The target is a DUF1330 domain-containing protein from Enterobacteriaceae, possibly a single domain of the full protein. The binder is a 124-residue nanobody.

Target sequence: MLHDKSAYLVGNFTITNPLLMKEYLAQAGPLVQTFGGKMVLSTDALKPLEGSAQAVFIIIQFPDMEKASSFYQSEEYAPVKQLRIEATTGGFLALTDDQSAHN

Starting nanobody: QVQLVESGGGLVQAGGSLKVSCAASGRTISDIALAWFRQAPGKEREFVSGIDYDGDTEYADSVKGRFTISRDNTKNTVSLQMDSLKPEDTAVYYCAAFDIFRSSSRRIKLIVYWGQGTQVTVSS

The site spans two helical stretches of the target, P18 to Q27 and E75 to E86, and the loop leading into the first. Both chains are numbered sequentially, without an antibody numbering scheme. Every replacement is in the binder, and each step is compared with the parent, the best design so far. All structures and outcomes here are computed predictions, and none has been measured.

## Step 1: I108L

Does I108L improve binding, or is it a liability? Prediction: Neither; it's neutral.

In CDR3, I108 rests against target P79, V80 and L83. Leucine, equally large but differently branched, trades V80 for Q27, apparently an even exchange. The parent stays.

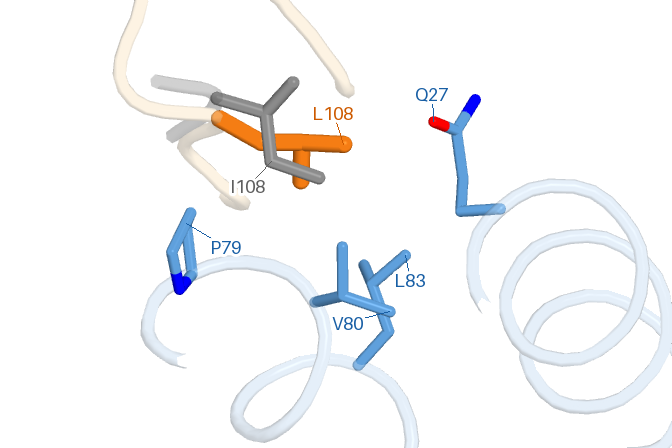
I108L beside target Q27, P79, V80 and L83, with the old side chain gray, the new one orange and target residues blue. Each close-up shows one of several predicted models, with close polar atoms joined by dashes; the description keeps to bonds found in a majority of the models.

## Step 2: L34V + E58F

Is L34V + E58F harmful or helpful? Prediction: Helpful, apparently.

CDR1 position 34 only grazes target L19 either way. In CDR2, F58 keeps the glutamate's contacts with target P18 and L19 and adds K22. Binder D52 also gains contact with L19, and binder D54 a salt bridge to K22. An aromatic ring plausibly suits this nonpolar patch better than a carboxylate, though neither replacement is tested alone. Both carry forward.

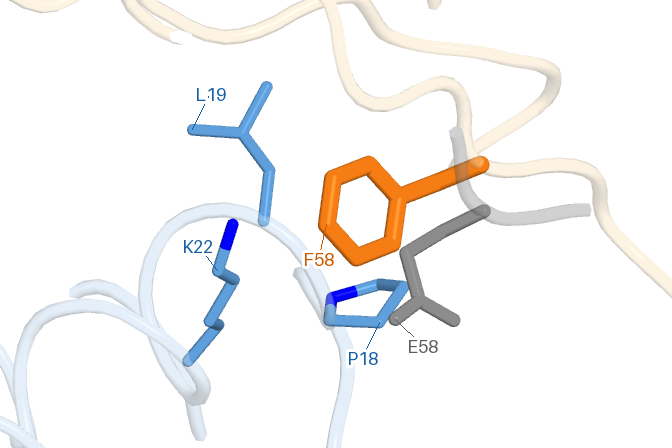
E58F with target P18, L19 and K22.

## Step 3: I100M + R106N

Quick check on I100M + R106N: gain, loss, or wash? Prediction: Wash.

In CDR3, methionine lies against target E23 as isoleucine does, while asparagine gives up R106's salt bridge to target E76. Binder R102 also loses its bridge to E23, and binder I108 its contact with L83. These contacts seem dispensable here. The parent is unchanged.

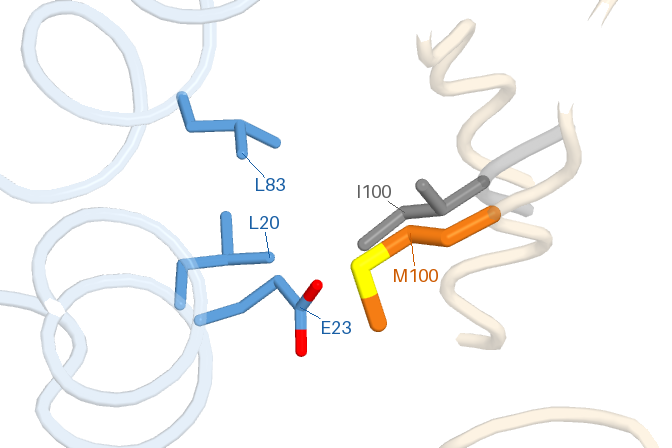
I100M with target L20, E23 and L83.

## Step 4: R106Q + L110I

Does R106Q + L110I improve binding, or is it a liability? Prediction: It's a liability.

Glutamine drops the bridge to target E76. In CDR3, L110 spans target L20, L83 and E86, whereas isoleucine reaches only L83. Since step 3 tolerates losing the bridge, the altered branching at 110 is the likelier cause. Both are discarded.

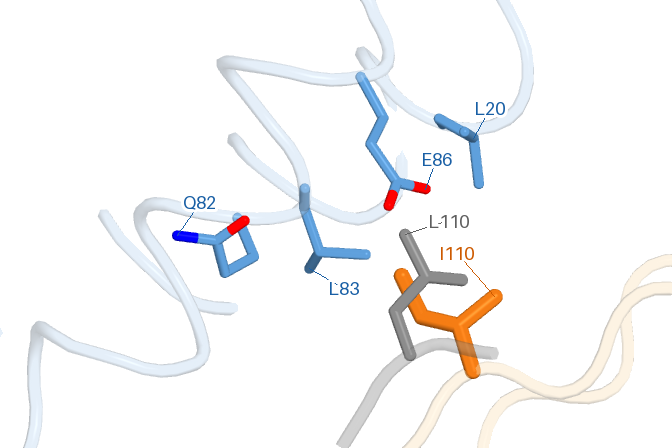
L110I with target L20, Q82, L83 and E86.

## Step 5: V112T

Is V112T harmful or helpful? Prediction: Helpful, apparently.

In the parent, this CDR3 valine has no lasting target contact. Threonine brushes target E86, while framework F47 loses touch with target N17. A hydroxyl may suit the acidic neighbor better than a methyl group, but so faint a contact explains little. V112T joins the parent.

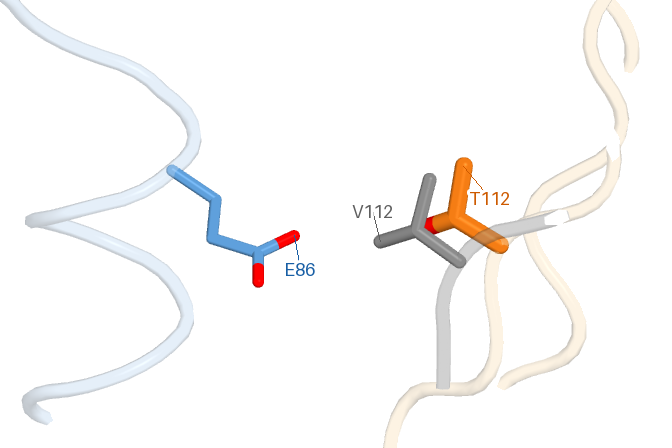
V112T with target E86.

## Step 6: F98Y + I108P

Gain, loss, or wash for F98Y + I108P? Prediction: Wash.

F98, in CDR3, leans on target L20. Tyrosine keeps that contact, adds L19 and hydrogen-bonds to N17. Proline at 108, however, retains P79 while losing Q27, V80 and L83. A gain and a loss may be cancelling. Neither is kept.

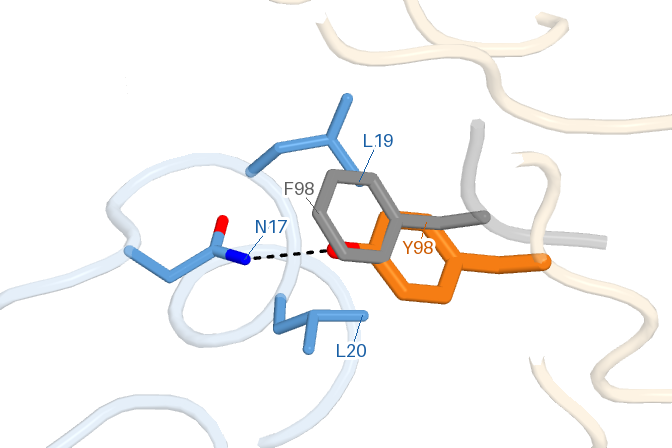
F98Y with target N17, L19 and L20.

## Step 7: F98R + I108P

Does F98R + I108P improve binding, or is it a liability? Prediction: It's a liability.

R98 touches target L20 and forms a salt bridge with E86, but binder L110 loses both of those residues, and P108 only skims target P79. The sole sequence difference from step 6 is at 98, so arginine fares worse than tyrosine here, perhaps because its charge sits poorly among leucines. The parent stands.

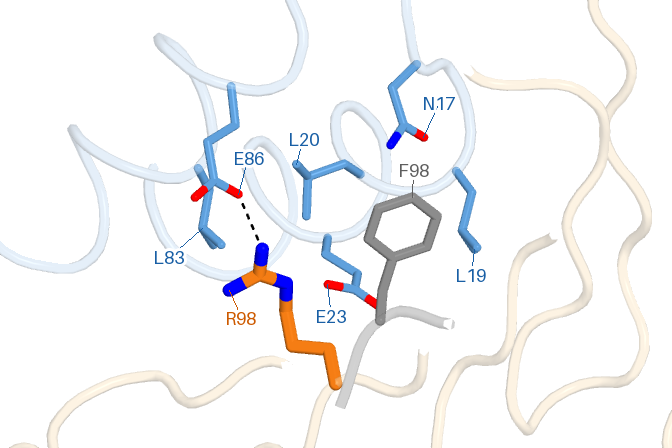
F98R with target N17, L19, L20, E23, L83 and E86.

## Step 8: D56E

Is D56E harmful or helpful? Prediction: Neither, apparently.

Both acids at this CDR2 position form a salt bridge with target K22. The longer glutamate also lies along the lysine, to no evident benefit. D56 stays.

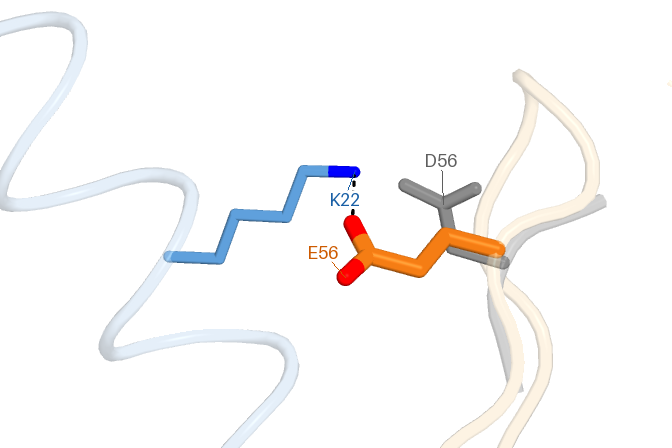
D56E with target K22.

## Step 9: Y53R + R102S

Is Y53R + R102S a gain, a loss, or a wash? Prediction: Wash.

In CDR2, arginine turns Y53's hydrogen bond with target E23 into a salt bridge, and binder R107 gains a bridge to target E75. Serine gives up R102's light touch on target Q27. The added charge pairs bring no net benefit in this combination, so the parent remains.

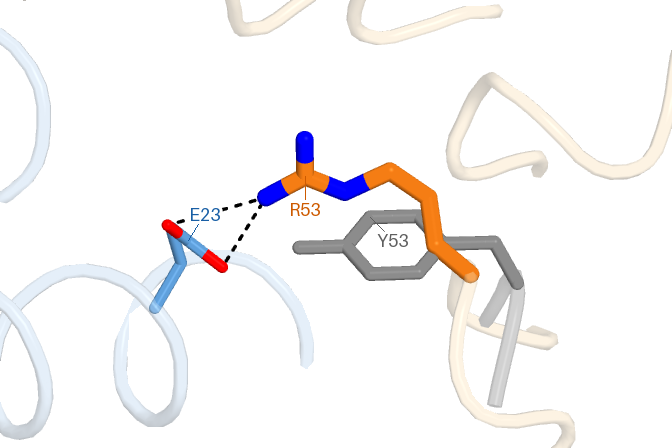
Y53R with target E23.

## Step 10: D54S + F98H

Does D54S + F98H improve binding, or is it a liability? Prediction: Neither; it's neutral.

Serine reduces D54's salt bridge with target K22 to a glancing contact. Histidine keeps target L20 and hydrogen-bonds to N17, though it lacks tyrosine's contact with L19. The new bond may offset the lost bridge. Neither carries forward.

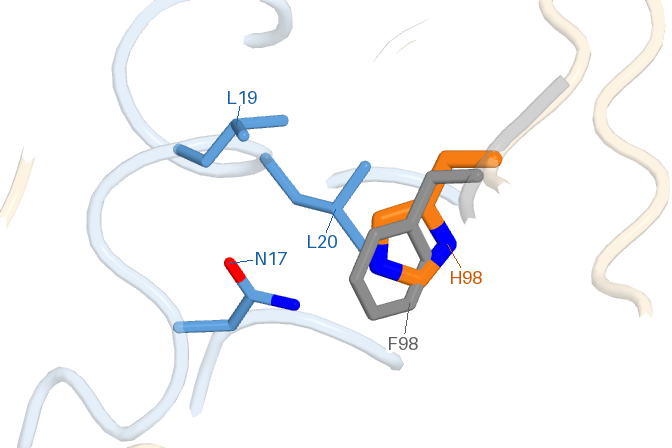
F98H with target N17, L19 and L20.

## Step 11: R102L + L110V

Is R102L + L110V harmful or helpful? Prediction: Harmful, apparently.

L102 loses a marginal contact with target Q27. The shorter V110 keeps target L20 but no longer reaches L83 or E86. As in step 4, suspicion falls on a beta-branched residue at 110, although it is not isolated. Both are dropped.

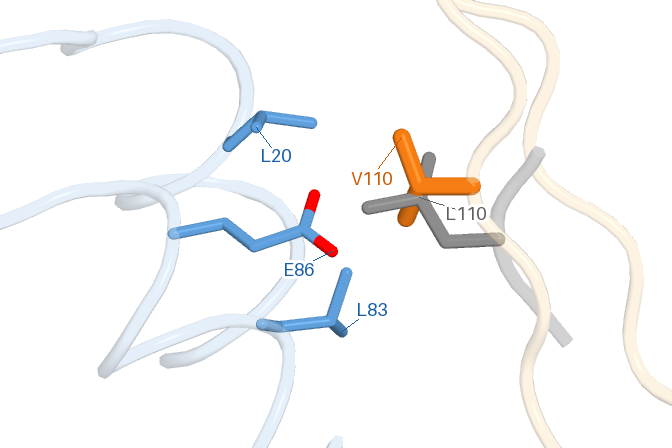
L110V with target L20, L83 and E86.

## Step 12: Y53R + F98Y

Quick check on Y53R + F98Y: gain, loss, or wash? Prediction: Gain.

R53 forms a salt bridge with target E23, while Y98 hydrogen-bonds to target N17 and adds L19 to its L20 contact. Binder R106 and R107 gain bridges to target E76 and E75, although binder I108 loses L83 and L110 loses L20 and E86.

Each replacement appeared earlier in a neutral pair. Their former partners may have masked a benefit, or the two may work best together. Both enter the parent.

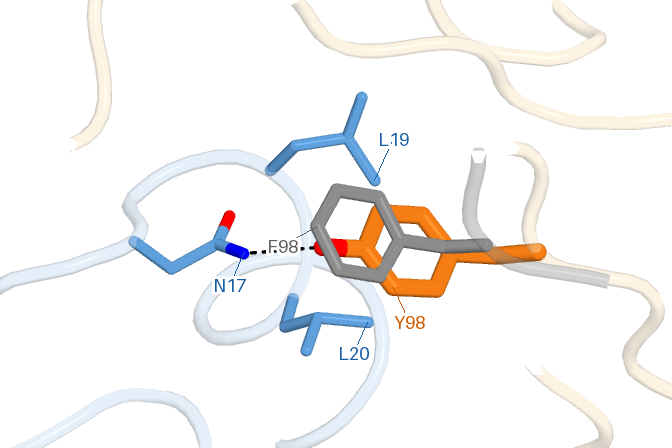
F98Y with target N17, L19 and L20.

## Step 13: F58Y + R106Y

Does F58Y + R106Y improve binding, or is it a liability? Prediction: It's a liability.

Y58 keeps target P18 and L19 but loses K22, and Y106 abandons target E76. Binder Y98 also slips off L19. Either the added hydroxyl at 58 or the ring at 106 could be responsible. The parent is retained.

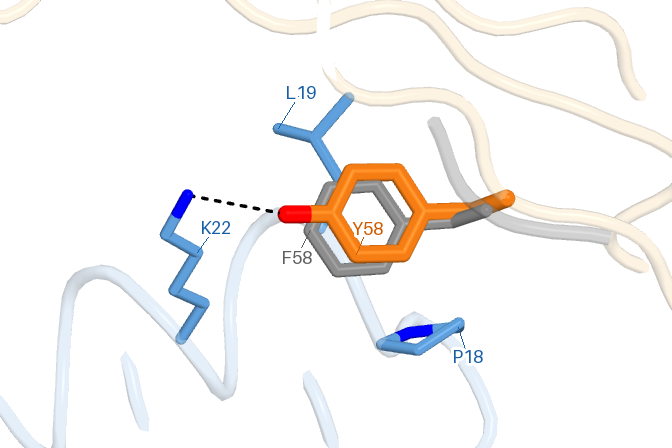
F58Y with target P18, L19 and K22.

## Step 14: D52E + R106Y

Is D52E + R106Y harmful or helpful? Prediction: Harmful, apparently.

D52, in CDR2, touches target L19 and forms a salt bridge with K22. Glutamate still touches K22, but loses the bridge and L19 and brings its charge near target E23. Repulsion is a plausible cause, though Y106 again loses E76 and may share the blame. Neither is adopted.

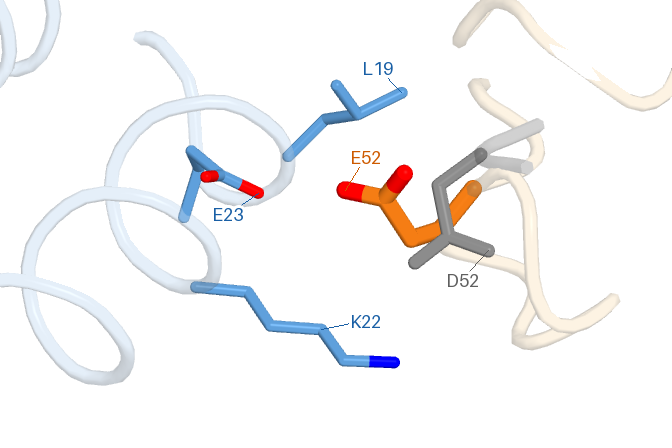
D52E with target L19, K22 and E23.

## Step 15: I32R

Gain, loss, or wash for I32R? Prediction: Loss.

Neither residue at this CDR1 position makes a stable target contact, so contacts cannot explain the result. Isoleucine may support the binder's own loop structure, and it stays.

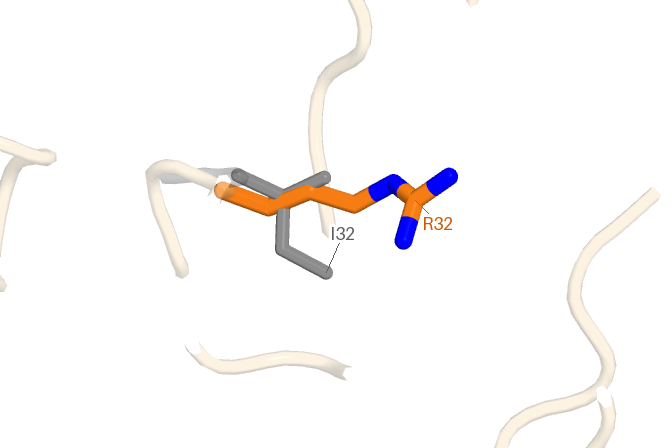
I32R, with no target residue close enough to draw.

## Step 16: R53K + Y98D

Does R53K + Y98D improve binding, or is it a liability? Prediction: It's a major liability.

Lysine keeps the positive charge but not the bridge to target E23. D98 still bonds to target N17 and touches L20, yet loses L19. Binder A33, F47 and F58 lose contacts with target L19, N17 and K22, respectively. A hydrogen bond alone seems insufficient, and a carboxylate beside leucines is probably costly. Both are rejected.

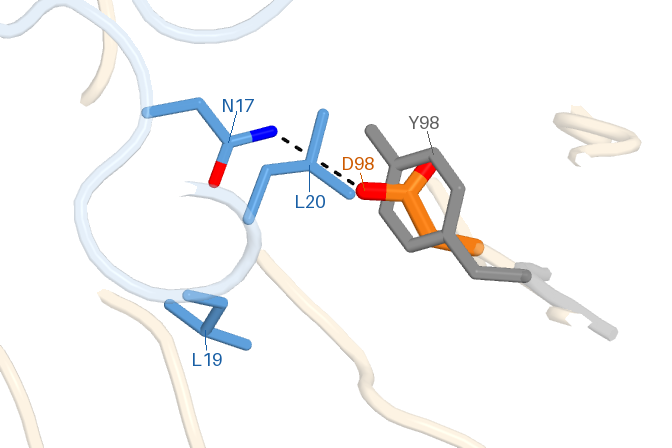
Y98D with target N17, L19 and L20.

## Step 17: I100F + R106S

Is I100F + R106S harmful or helpful? Prediction: Neither, apparently.

F100 adds target L20 to the E23 contact, while S106 lets go of target E76. Nearby CDR3 contacts shift as well, with binder R102 hydrogen-bonding to target Q27. Position 100 seems to accommodate several hydrophobic shapes. The parent holds.

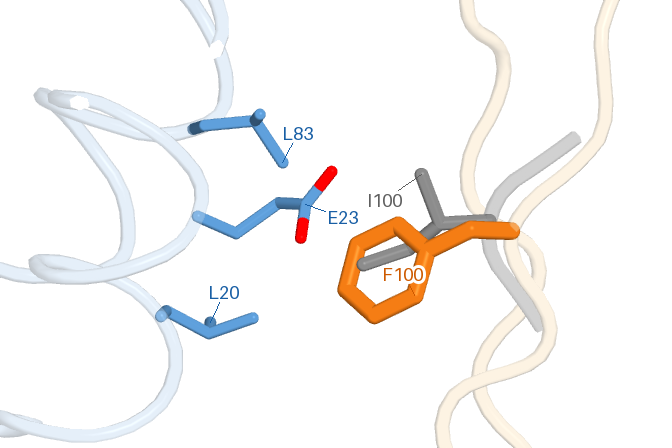
I100F with target L20, E23 and L83.

## Step 18: G50Q + L110F

Is G50Q + L110F a gain, a loss, or a wash? Prediction: A large loss.

In the parent, G50 of CDR2 sits just within reach of target L19, and L110 rests on target L83. With both enlarged, no reliable bound arrangement emerges, so new contacts cannot be read. Crowding at either position is a reasonable guess. Neither is kept.

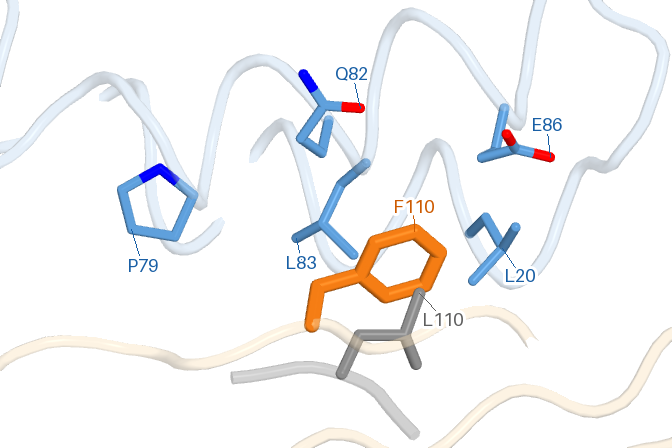
L110F with target L20, P79, Q82, L83 and E86.

## The resulting design

The best design comes from step 12 and carries L34V + Y53R + E58F + F98Y + V112T. It is predicted to bind far better than the starting nanobody, with a confidently modelled interface.

Final sequence: QVQLVESGGGLVQAGGSLKVSCAASGRTISDIAVAWFRQAPGKEREFVSGIDRDGDTFYADSVKGRFTISRDNTKNTVSLQMDSLKPEDTAVYYCAAYDIFRSSSRRIKLITYWGQGTQVTVSS

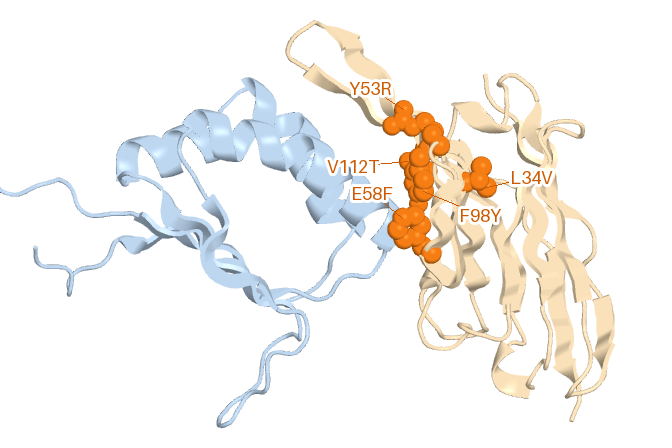
The final complex, with the target pale blue, the binder pale orange and side chains that differ from the start as orange spheres.

## What this target wants

The predictions favor aromatic cover for target P18, L19 and L20, supplied by binder F47, F58 and Y98, with the tyrosine also bonding to target N17. Around that patch they favor complementary charges: binder D52, D54 and D56 toward target K22, and binder R53 toward target E23. Position 56 accepts either acid.

On the other helix, they favor isoleucine or leucine at binder 108, beside target P79, and leucine at 110, against L83. Threonine is preferred to valine at 112. Binder R106 and R107 pair with target E76 and E75, though the E76 bridge appears expendable.

The predictions disfavor arginine at binder 32. They also weigh against charge at 98, lysine at 53, glutamate at 52, tyrosine at 58 or 106, bulk at 50, and isoleucine, valine or phenylalanine at 110. These last cautions come from paired replacements, so individual blame remains uncertain.